A nanobody against a PqqD family protein from Larkinella

The target was a PqqD family protein from Larkinella, or possibly one domain of it.

Target sequence: MFFMKLKKSVAISENGFVFNASRGDSFSTNPTGTRILDWLREGKTDTEMKTLLLEKYEIDEATCEKDLYDFIKMLNQQNLIEA

The site comprised strands carrying Phe17, Phe19 and the stretch from Gly24 to Thr29, beside a helix bearing Phe71, Met74, Leu75 and Gln78. The binder was a nanobody, numbered here sequentially along its chain.

Starting nanobody: QVQLQESGGGLVQAGGSLRLSCAASERTFSIIAMGWFRQGPGKEREFAAAIDLSGGSTYYADSVKGRFTISRDNDKNTVYLQMNSLKPDDTAVYYCAAWVPRSRSGGGLQRLEKYWGQGTQVTVSS

Folding the sequences together gives this model.
């Protein structure tokens, strides 16, 4: 279980546009990615997000964990996560 | 691939207004967002404003909030920057930018490719 926080300069649209105003960088994501970003903004933990994803999608737990970890890793690499 | 043409720059007195336009002359795929950056004398290019073309959400740098308004034409690959209450510190070359999807890759987050216009000079005299 870990806690991660999006930078305050990051804005998320309902259509999957993600913008970091402090750097002027933008990204596109899918509906699942938008949901994860919203959950991060709401303060949900990785465990909570995994539980919600498993309830919504027919995927096994190992696949869910890998996909969630990979998405968070990309967020960090793109400077969207607070240290 | 994407060609952007800015217009509307010029010389204006402090407190005045200008309206910049940026038209995309050709659309290779789907432009996701358009916006404006600016580069003042001896400074690095900095973000000013952006608009998400699919949802219409707007984003502003703190230095221009309340004075600048970005908008789009309903039918077009054209965006406008209305600049009010201009200050000498707003003097810069203003560059239009467009964000365009890259090749499909990675697990659900894709950095958008950014295309630039040639720039238009805005000079605000005191």
């Amino acid at each position: 279980m870990f806690f991660m926080k999006l930078k305050k300069s990051v804005a998320i649209s309902e259509n999957g546009f993600v913008f970091n105003a402090s750097r002027g960088d933008s990204f596109s994501t899918n509906p699942t990615g938008t949901r994860i970003l919203d959950w991060l903004r709401e303060g949900k933990t990785d465990t909570e997000m995994k539980t919600l994803l498993l309830e919504k999608y027919e995927i096994d737990e190992a696949t869910c964990e890998k996909d969630l970890y990979d998405f968070i890793k990309m967020l960090n690499q793109q400077n969207l996560i607070e240290a | 691939q994407v060609q952007l043409q800015e217009s509307g720059g010029g010389l204006v007195q402090a407190g005045g207004s200008l309206r910049l336009s940026c038209a995309a002359s050709e659309r290779t795929f789907s432009i996701i967002a358009m916006g404006w950056f600016r580069q003042g004398p001896g400074k690095e290019r900095e973000f000013a404003a952006a608009i998400d073309l699919s949802g219409g959400s707007t984003y502003y740098a703190d230095s221009v909030k309340g004075r600048f308004t970005i908008s789009r034409d309903n039918d077009k690959n054209t965006v406008y920057l209305q600049m009010n209450s201009l200050k000498p510190d707003d003097t810069a070359v203003y560059y239009c930018a467009a964000w365009v999807p890259r090749s499909r890759s990675g697990g659900g987050l894709q950095r958008l490719e950014k295309y630039w216009g040639q720039g238009t000079q805005v000079t605000v005299s005191s």

Its CDR1, CDR2 and framework residues covered target Phe17 and Phe19, while CDR3 ran along the strand and reached the helix. All structures and effects on binding were computed, and however plausible, they remain predictions. Each step changed the best nanobody so far, called the parent sequence. Below, residues are the nanobody's unless marked as the target's.

Step 1. Ala33Ser in CDR1 with Arg111Ile in CDR3 was expected to reduce affinity. Serine kept alanine's contact with target Phe17. Isoleucine still touched target Phe27 and Gln78, but lacked arginine's salt bridge to target Asp25 and hydrogen bond to Gln78. These losses probably outweighed a new hydrogen bond from Gln110 to target Ser28. The parent sequence was kept.

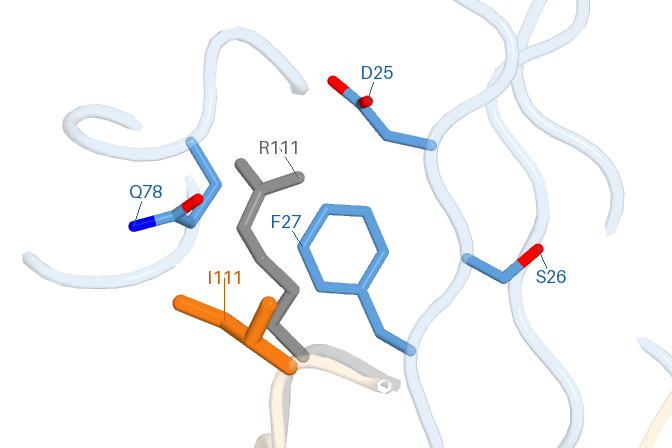
Arg111Ile beside target Asp25, Phe27 and Gln78, with the old side chain gray, the new one orange and target residues blue. Throughout, dashed lines are the polar contacts of just the one model drawn; a bond that most other predictions lack is treated as absent in the text.

Step 2. Gly107Arg and Leu109Asp, both in CDR3, were expected to reduce affinity greatly, and were discarded. Gly107 had grazed target Met74, while Leu109 had rested against target Phe27, Leu75 and Gln78. The variant could not be placed reliably. A carboxylate on that largely hydrophobic patch was a plausible cause, though the bulky arginine may have contributed.

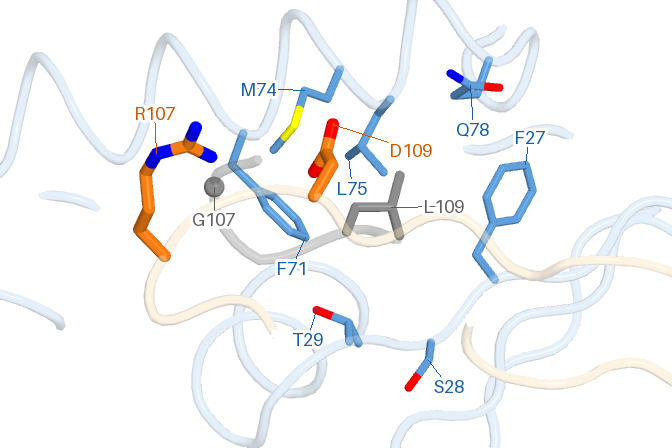
Leu109Asp and Gly107Arg overlaid on the parent's pose, near target Phe27, Met74, Leu75 and Gln78.

Step 3. Asp52Asn in CDR2 with Pro101Leu in CDR3 was expected to enhance affinity. Asparagine lost aspartate's hydrogen bond to target Ser13 but stayed against target Phe17, where a neutral group may have been easier to bury. Leucine brushed target Ser28, whereas proline had made no lasting contact. New hydrogen bonds joined Trp99 to the target Gly24 backbone and Arg104 to target Ser28. Neither change could be credited alone, and both entered the parent sequence.

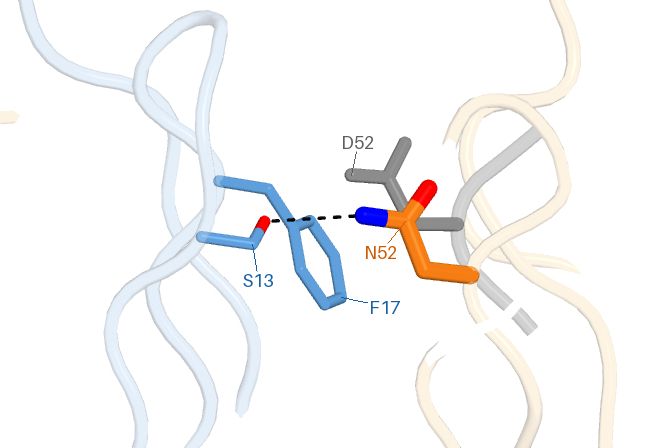
Asp52Asn beside target Ser13 and Phe17.

Step 4. Gly108Ser alone was expected to cause a large drop in affinity. The backbone of this CDR3 glycine had hydrogen-bonded to target Thr29, and with serine no dependable complex emerged. Glycine's flexibility may have helped this version of the loop to settle, but the contacts did not establish a cause. The change was dropped.

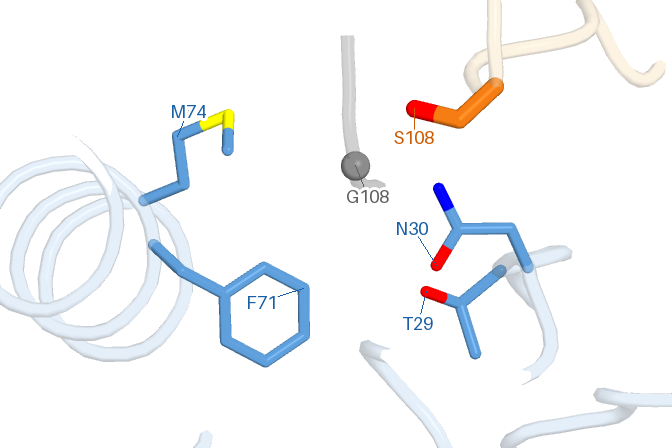
Gly108Ser overlaid on the parent's pose, near target Thr29, Phe71 and Met74.

Step 5. Together, Asn52Gly, Leu109Ser and Arg111Trp were expected to reduce affinity sharply. The binding geometry became uncertain. The changes removed an amide from beside target Phe17, a hydrophobic side chain from target Phe27 and the helix, and the charge paired with target Asp25. Any of these could have mattered, and the parent sequence stood.

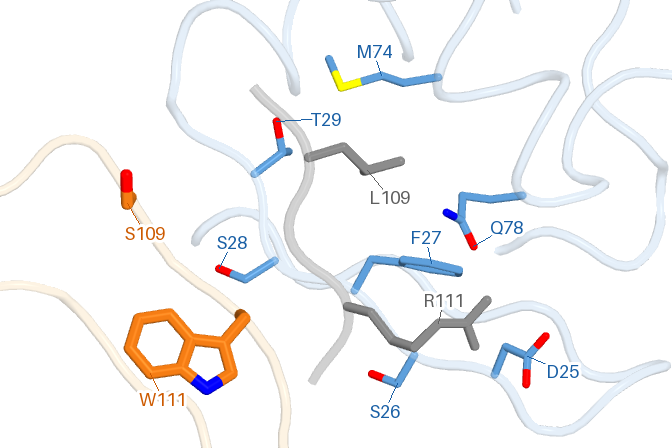
Leu109Ser and Arg111Trp overlaid on the parent's pose, near target Asp25, Phe27, Met74 and Gln78.

Step 6. The single CDR1 change Ile32Met was expected to enhance affinity, and was carried forward. Both residues lay against target Phe17, but the unbranched, flexible methionine may have fitted the ring better. Trp99 also gained contact with target Gly24.

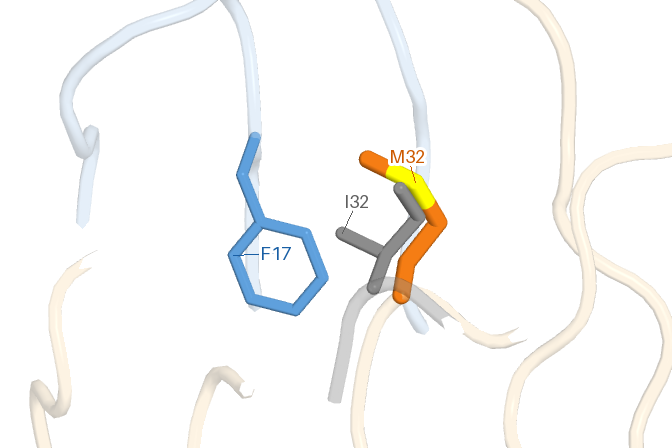
Ile32Met beside target Phe17.

Step 7. For Trp99Met, Gln110Val and Arg111Ala, all in CDR3, a large reduction in affinity was expected. No trustworthy arrangement was found, and the set was rejected. Trp99 had covered target Phe19, Gly24 and Ser26, and Gln110 had paired backbone to backbone with target Ser28. Methionine could not replace the indole's hydrogen bond to Gly24, nor alanine the salt bridge to target Asp25.

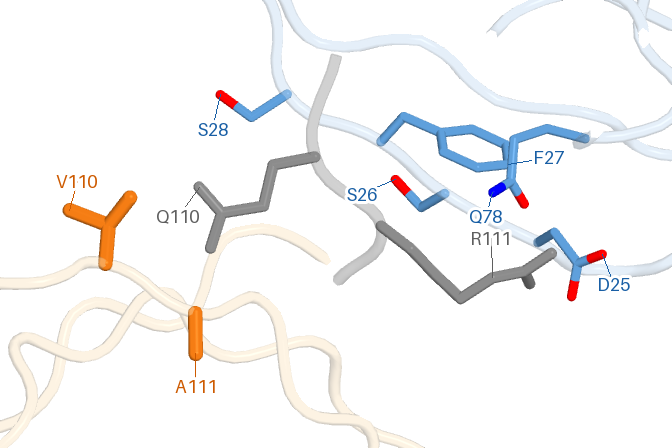
Gln110Val and Arg111Ala overlaid on the parent's pose, near target Asp25, Phe27, Ser28 and Gln78.

Step 8. Gly108Lys was expected to reduce affinity greatly. The backbone hydrogen bond to target Thr29 disappeared, and lysine only skimmed target Ser28, Thr29 and Met74. Neighbouring Leu109 lost contact with target Gln78, suggesting that the long, charged side chain had displaced the loop. Glycine was retained.

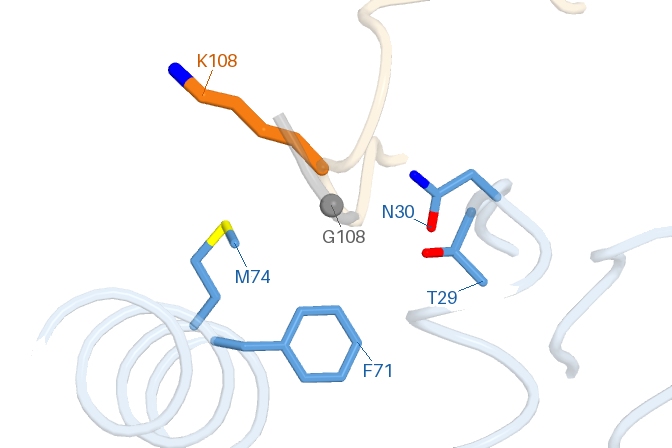
Gly108Lys beside target Thr29, Phe71 and Met74.

Step 9. Gly108Ser, now in the parent sequence containing Met32, was expected to reduce affinity. Serine preserved the backbone bond to target Thr29 and reached target Phe71, but Leu109 lost target Gln78. The penalty was milder than in step 4, suggesting a dependence on context, but the change was not kept.

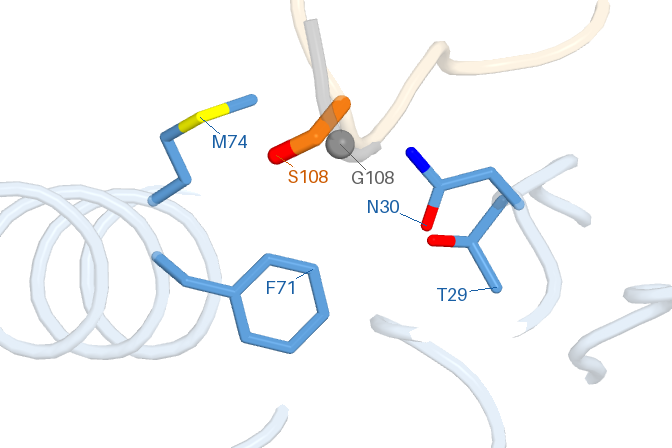
Gly108Ser beside target Thr29, Phe71 and Met74.

Step 10. Affinity was expected to fall steeply with Gln110His and Arg111His, and the parent sequence remained. The model gave no reliable placement. Histidine, shorter than arginine and mostly neutral, was probably a poor partner for target Asp25, although the change at 110 might also have disturbed backbone pairing with target Ser28.

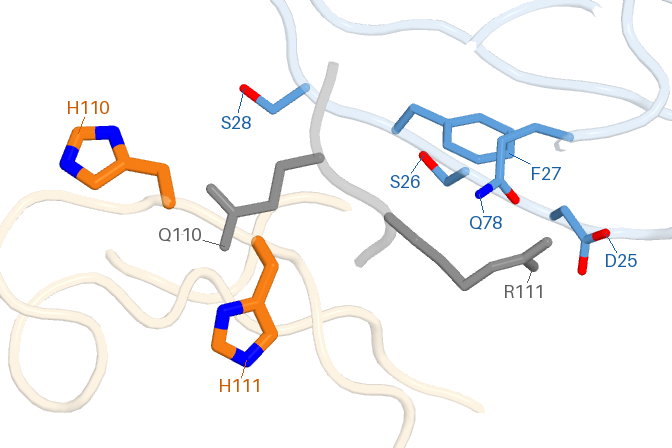
Gln110His and Arg111His overlaid on the parent's pose, near target Asp25, Phe27, Ser28 and Gln78.

Step 11. Trp99Ile with Leu112Ser in CDR3 was expected to reduce affinity substantially. Isoleucine touched target Phe17 and Ser26 but gave up target Phe19 and the hydrogen bond to target Gly24. Serine maintained backbone pairing with Ser26 while losing leucine's contacts with target Phe17 and Phe27. Ala50 also left Phe19, and Lys114 lost its salt bridge to target Asp25, suggesting a wider loosening. Neither change was adopted.

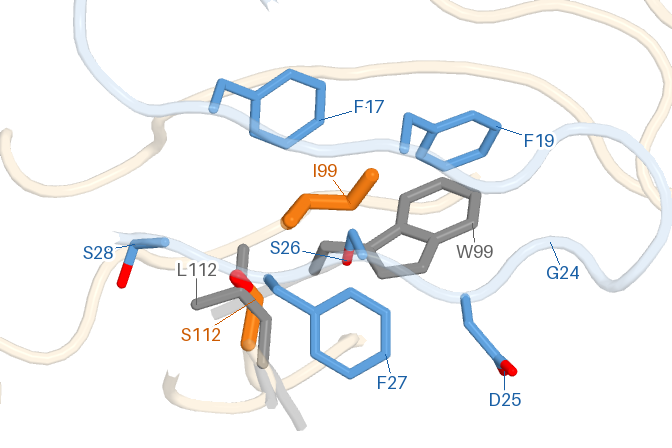
Trp99Ile and Leu112Ser near target Phe17, Phe19, Gly24, Ser26 and Phe27.

Step 12. Gly55Ser in CDR2, combined with Trp99Arg and Gln110Glu, was expected to reduce affinity severely and was set aside. The variant's position on the target was unresolved. Gly55 had made no persistent contact, so suspicion fell on the new charges, one replacing the ring against target Phe19 and the other on the backbone paired with target Ser28.

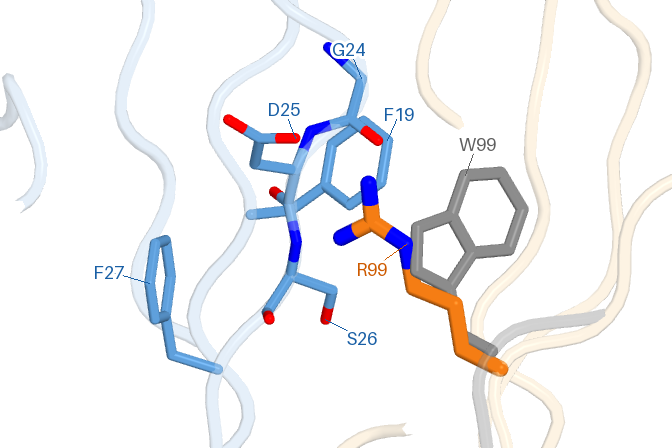
Trp99Arg overlaid on the parent's pose, near target Phe19, Gly24 and Ser26.

Step 13. Tyr59Val in CDR2 with Leu112Gly was expected to leave affinity about the same. Valine kept target Phe19 but lost target Ala11 and Phe17. Glycine shed leucine's side-chain contacts yet preserved backbone pairing with target Ser26, which Met32 now also touched. Both large side chains thus appeared dispensable in this combination, but the parent sequence was retained.

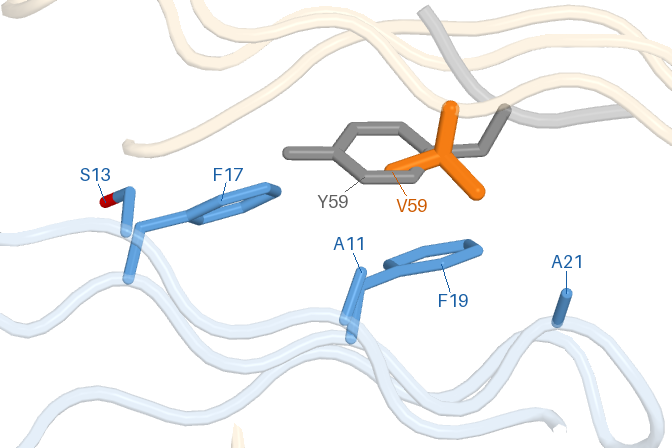
Tyr59Val beside target Ala11, Phe17 and Phe19.

Step 14. Met32Lys, Trp99His and Gly108Ser were jointly expected to enhance affinity, and gave a new parent sequence. Lysine lay against target Phe17, presumably through its hydrocarbon stem. Histidine gave up target Phe19 and Gly24 but hydrogen-bonded to target Ser26. Serine kept the bond to target Thr29 and touched target Phe71, while Leu112 traded target Phe17 for target Ser28. However, Leu109 lost contact with target Gln78, and Arg111 lost its hydrogen bond to that residue and lay near the like-charged target Arg23. These mixed contacts did not clearly explain the gain or single out a change.

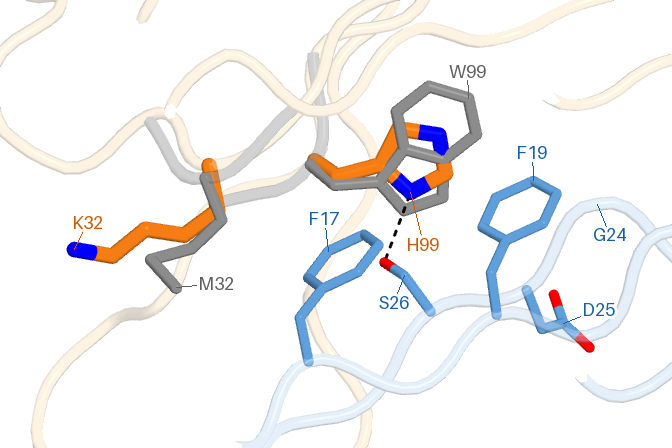
Trp99His and Met32Lys near target Phe17, Phe19, Gly24 and Ser26.

Step 15. A large loss of affinity was expected from Ala33Phe with Arg111Tyr, which were not retained. No convincing complex was obtained. Phenylalanine may have crowded target Phe17, where alanine had fitted. Tyrosine removed the potential repulsion from target Arg23, but also the salt bridge to target Asp25.

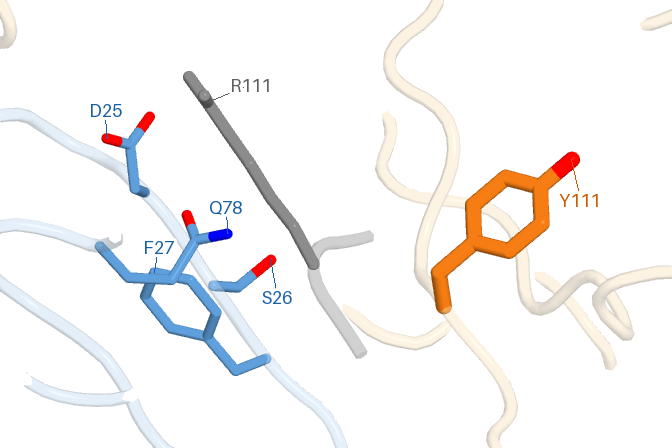
Arg111Tyr overlaid on the parent's pose, near target Asp25, Phe27 and Gln78.

Step 16. Phe29Ser in CDR1, with Arg102Gln and Ser108Gly in CDR3, was expected to make little difference to affinity. Positions 29 and 102 made no sustained target contact before or after. Glycine lost target Phe71 but kept the bond to target Thr29, suggesting that serine had not driven the preceding gain. The parent sequence stayed.

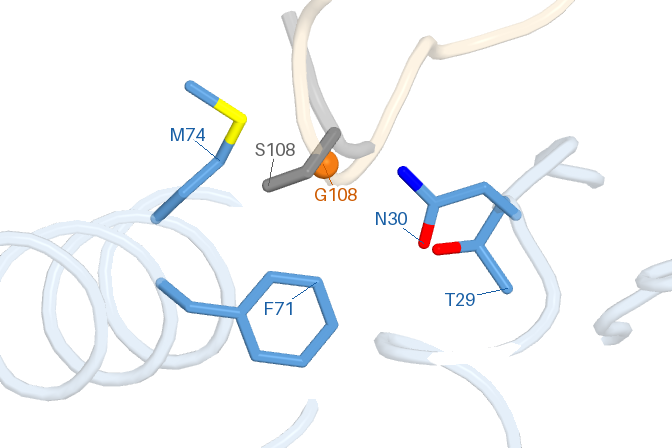
Ser108Gly beside target Thr29 and Phe71.

The best design came from step 14 and carried Ile32Lys, Asp52Asn, Trp99His, Pro101Leu and Gly108Ser relative to the start. Its interface was modelled with confidence, and it was expected to have much higher affinity than the starting nanobody.

Final nanobody: QVQLQESGGGLVQAGGSLRLSCAASERTFSIKAMGWFRQGPGKEREFAAAINLSGGSTYYADSVKGRFTISRDNDKNTVYLQMNSLKPDDTAVYYCAAHVLRSRSGGSLQRLEKYWGQGTQVTVSS

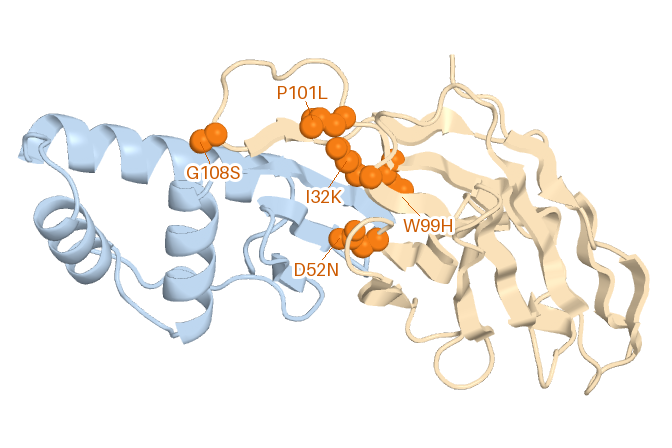
The final complex, with the target pale blue, the nanobody pale orange and side chains differing from the start as orange spheres.

Overall, the predictions favored a CDR3 whose backbone bonded to target Thr29, Ser28 and Ser26 through positions 108, 110 and 112. Position 108 suited glycine or, in one context, serine, but not lysine, while the side chain at 112 seemed less important than its backbone. Hydrophobic Leu109 faced target Phe27 and the helix, and positive Arg111 and Lys114 paired with target Asp25. Every variant with a polar residue at 109 or without arginine at 111 fared worse, though always alongside other changes. Position 99 favored a hydrogen-bonding ring, tryptophan or histidine. Around target Phe17, the preferred designs had a long, flexible side chain at 32, small alanine at 33 and neutral asparagine at 52, while Phe47, Ala50 and Tyr59 covered target Phe19. The changes most consistently disfavored were those that removed the arginine facing target Asp25 or added charge at positions 108 to 110.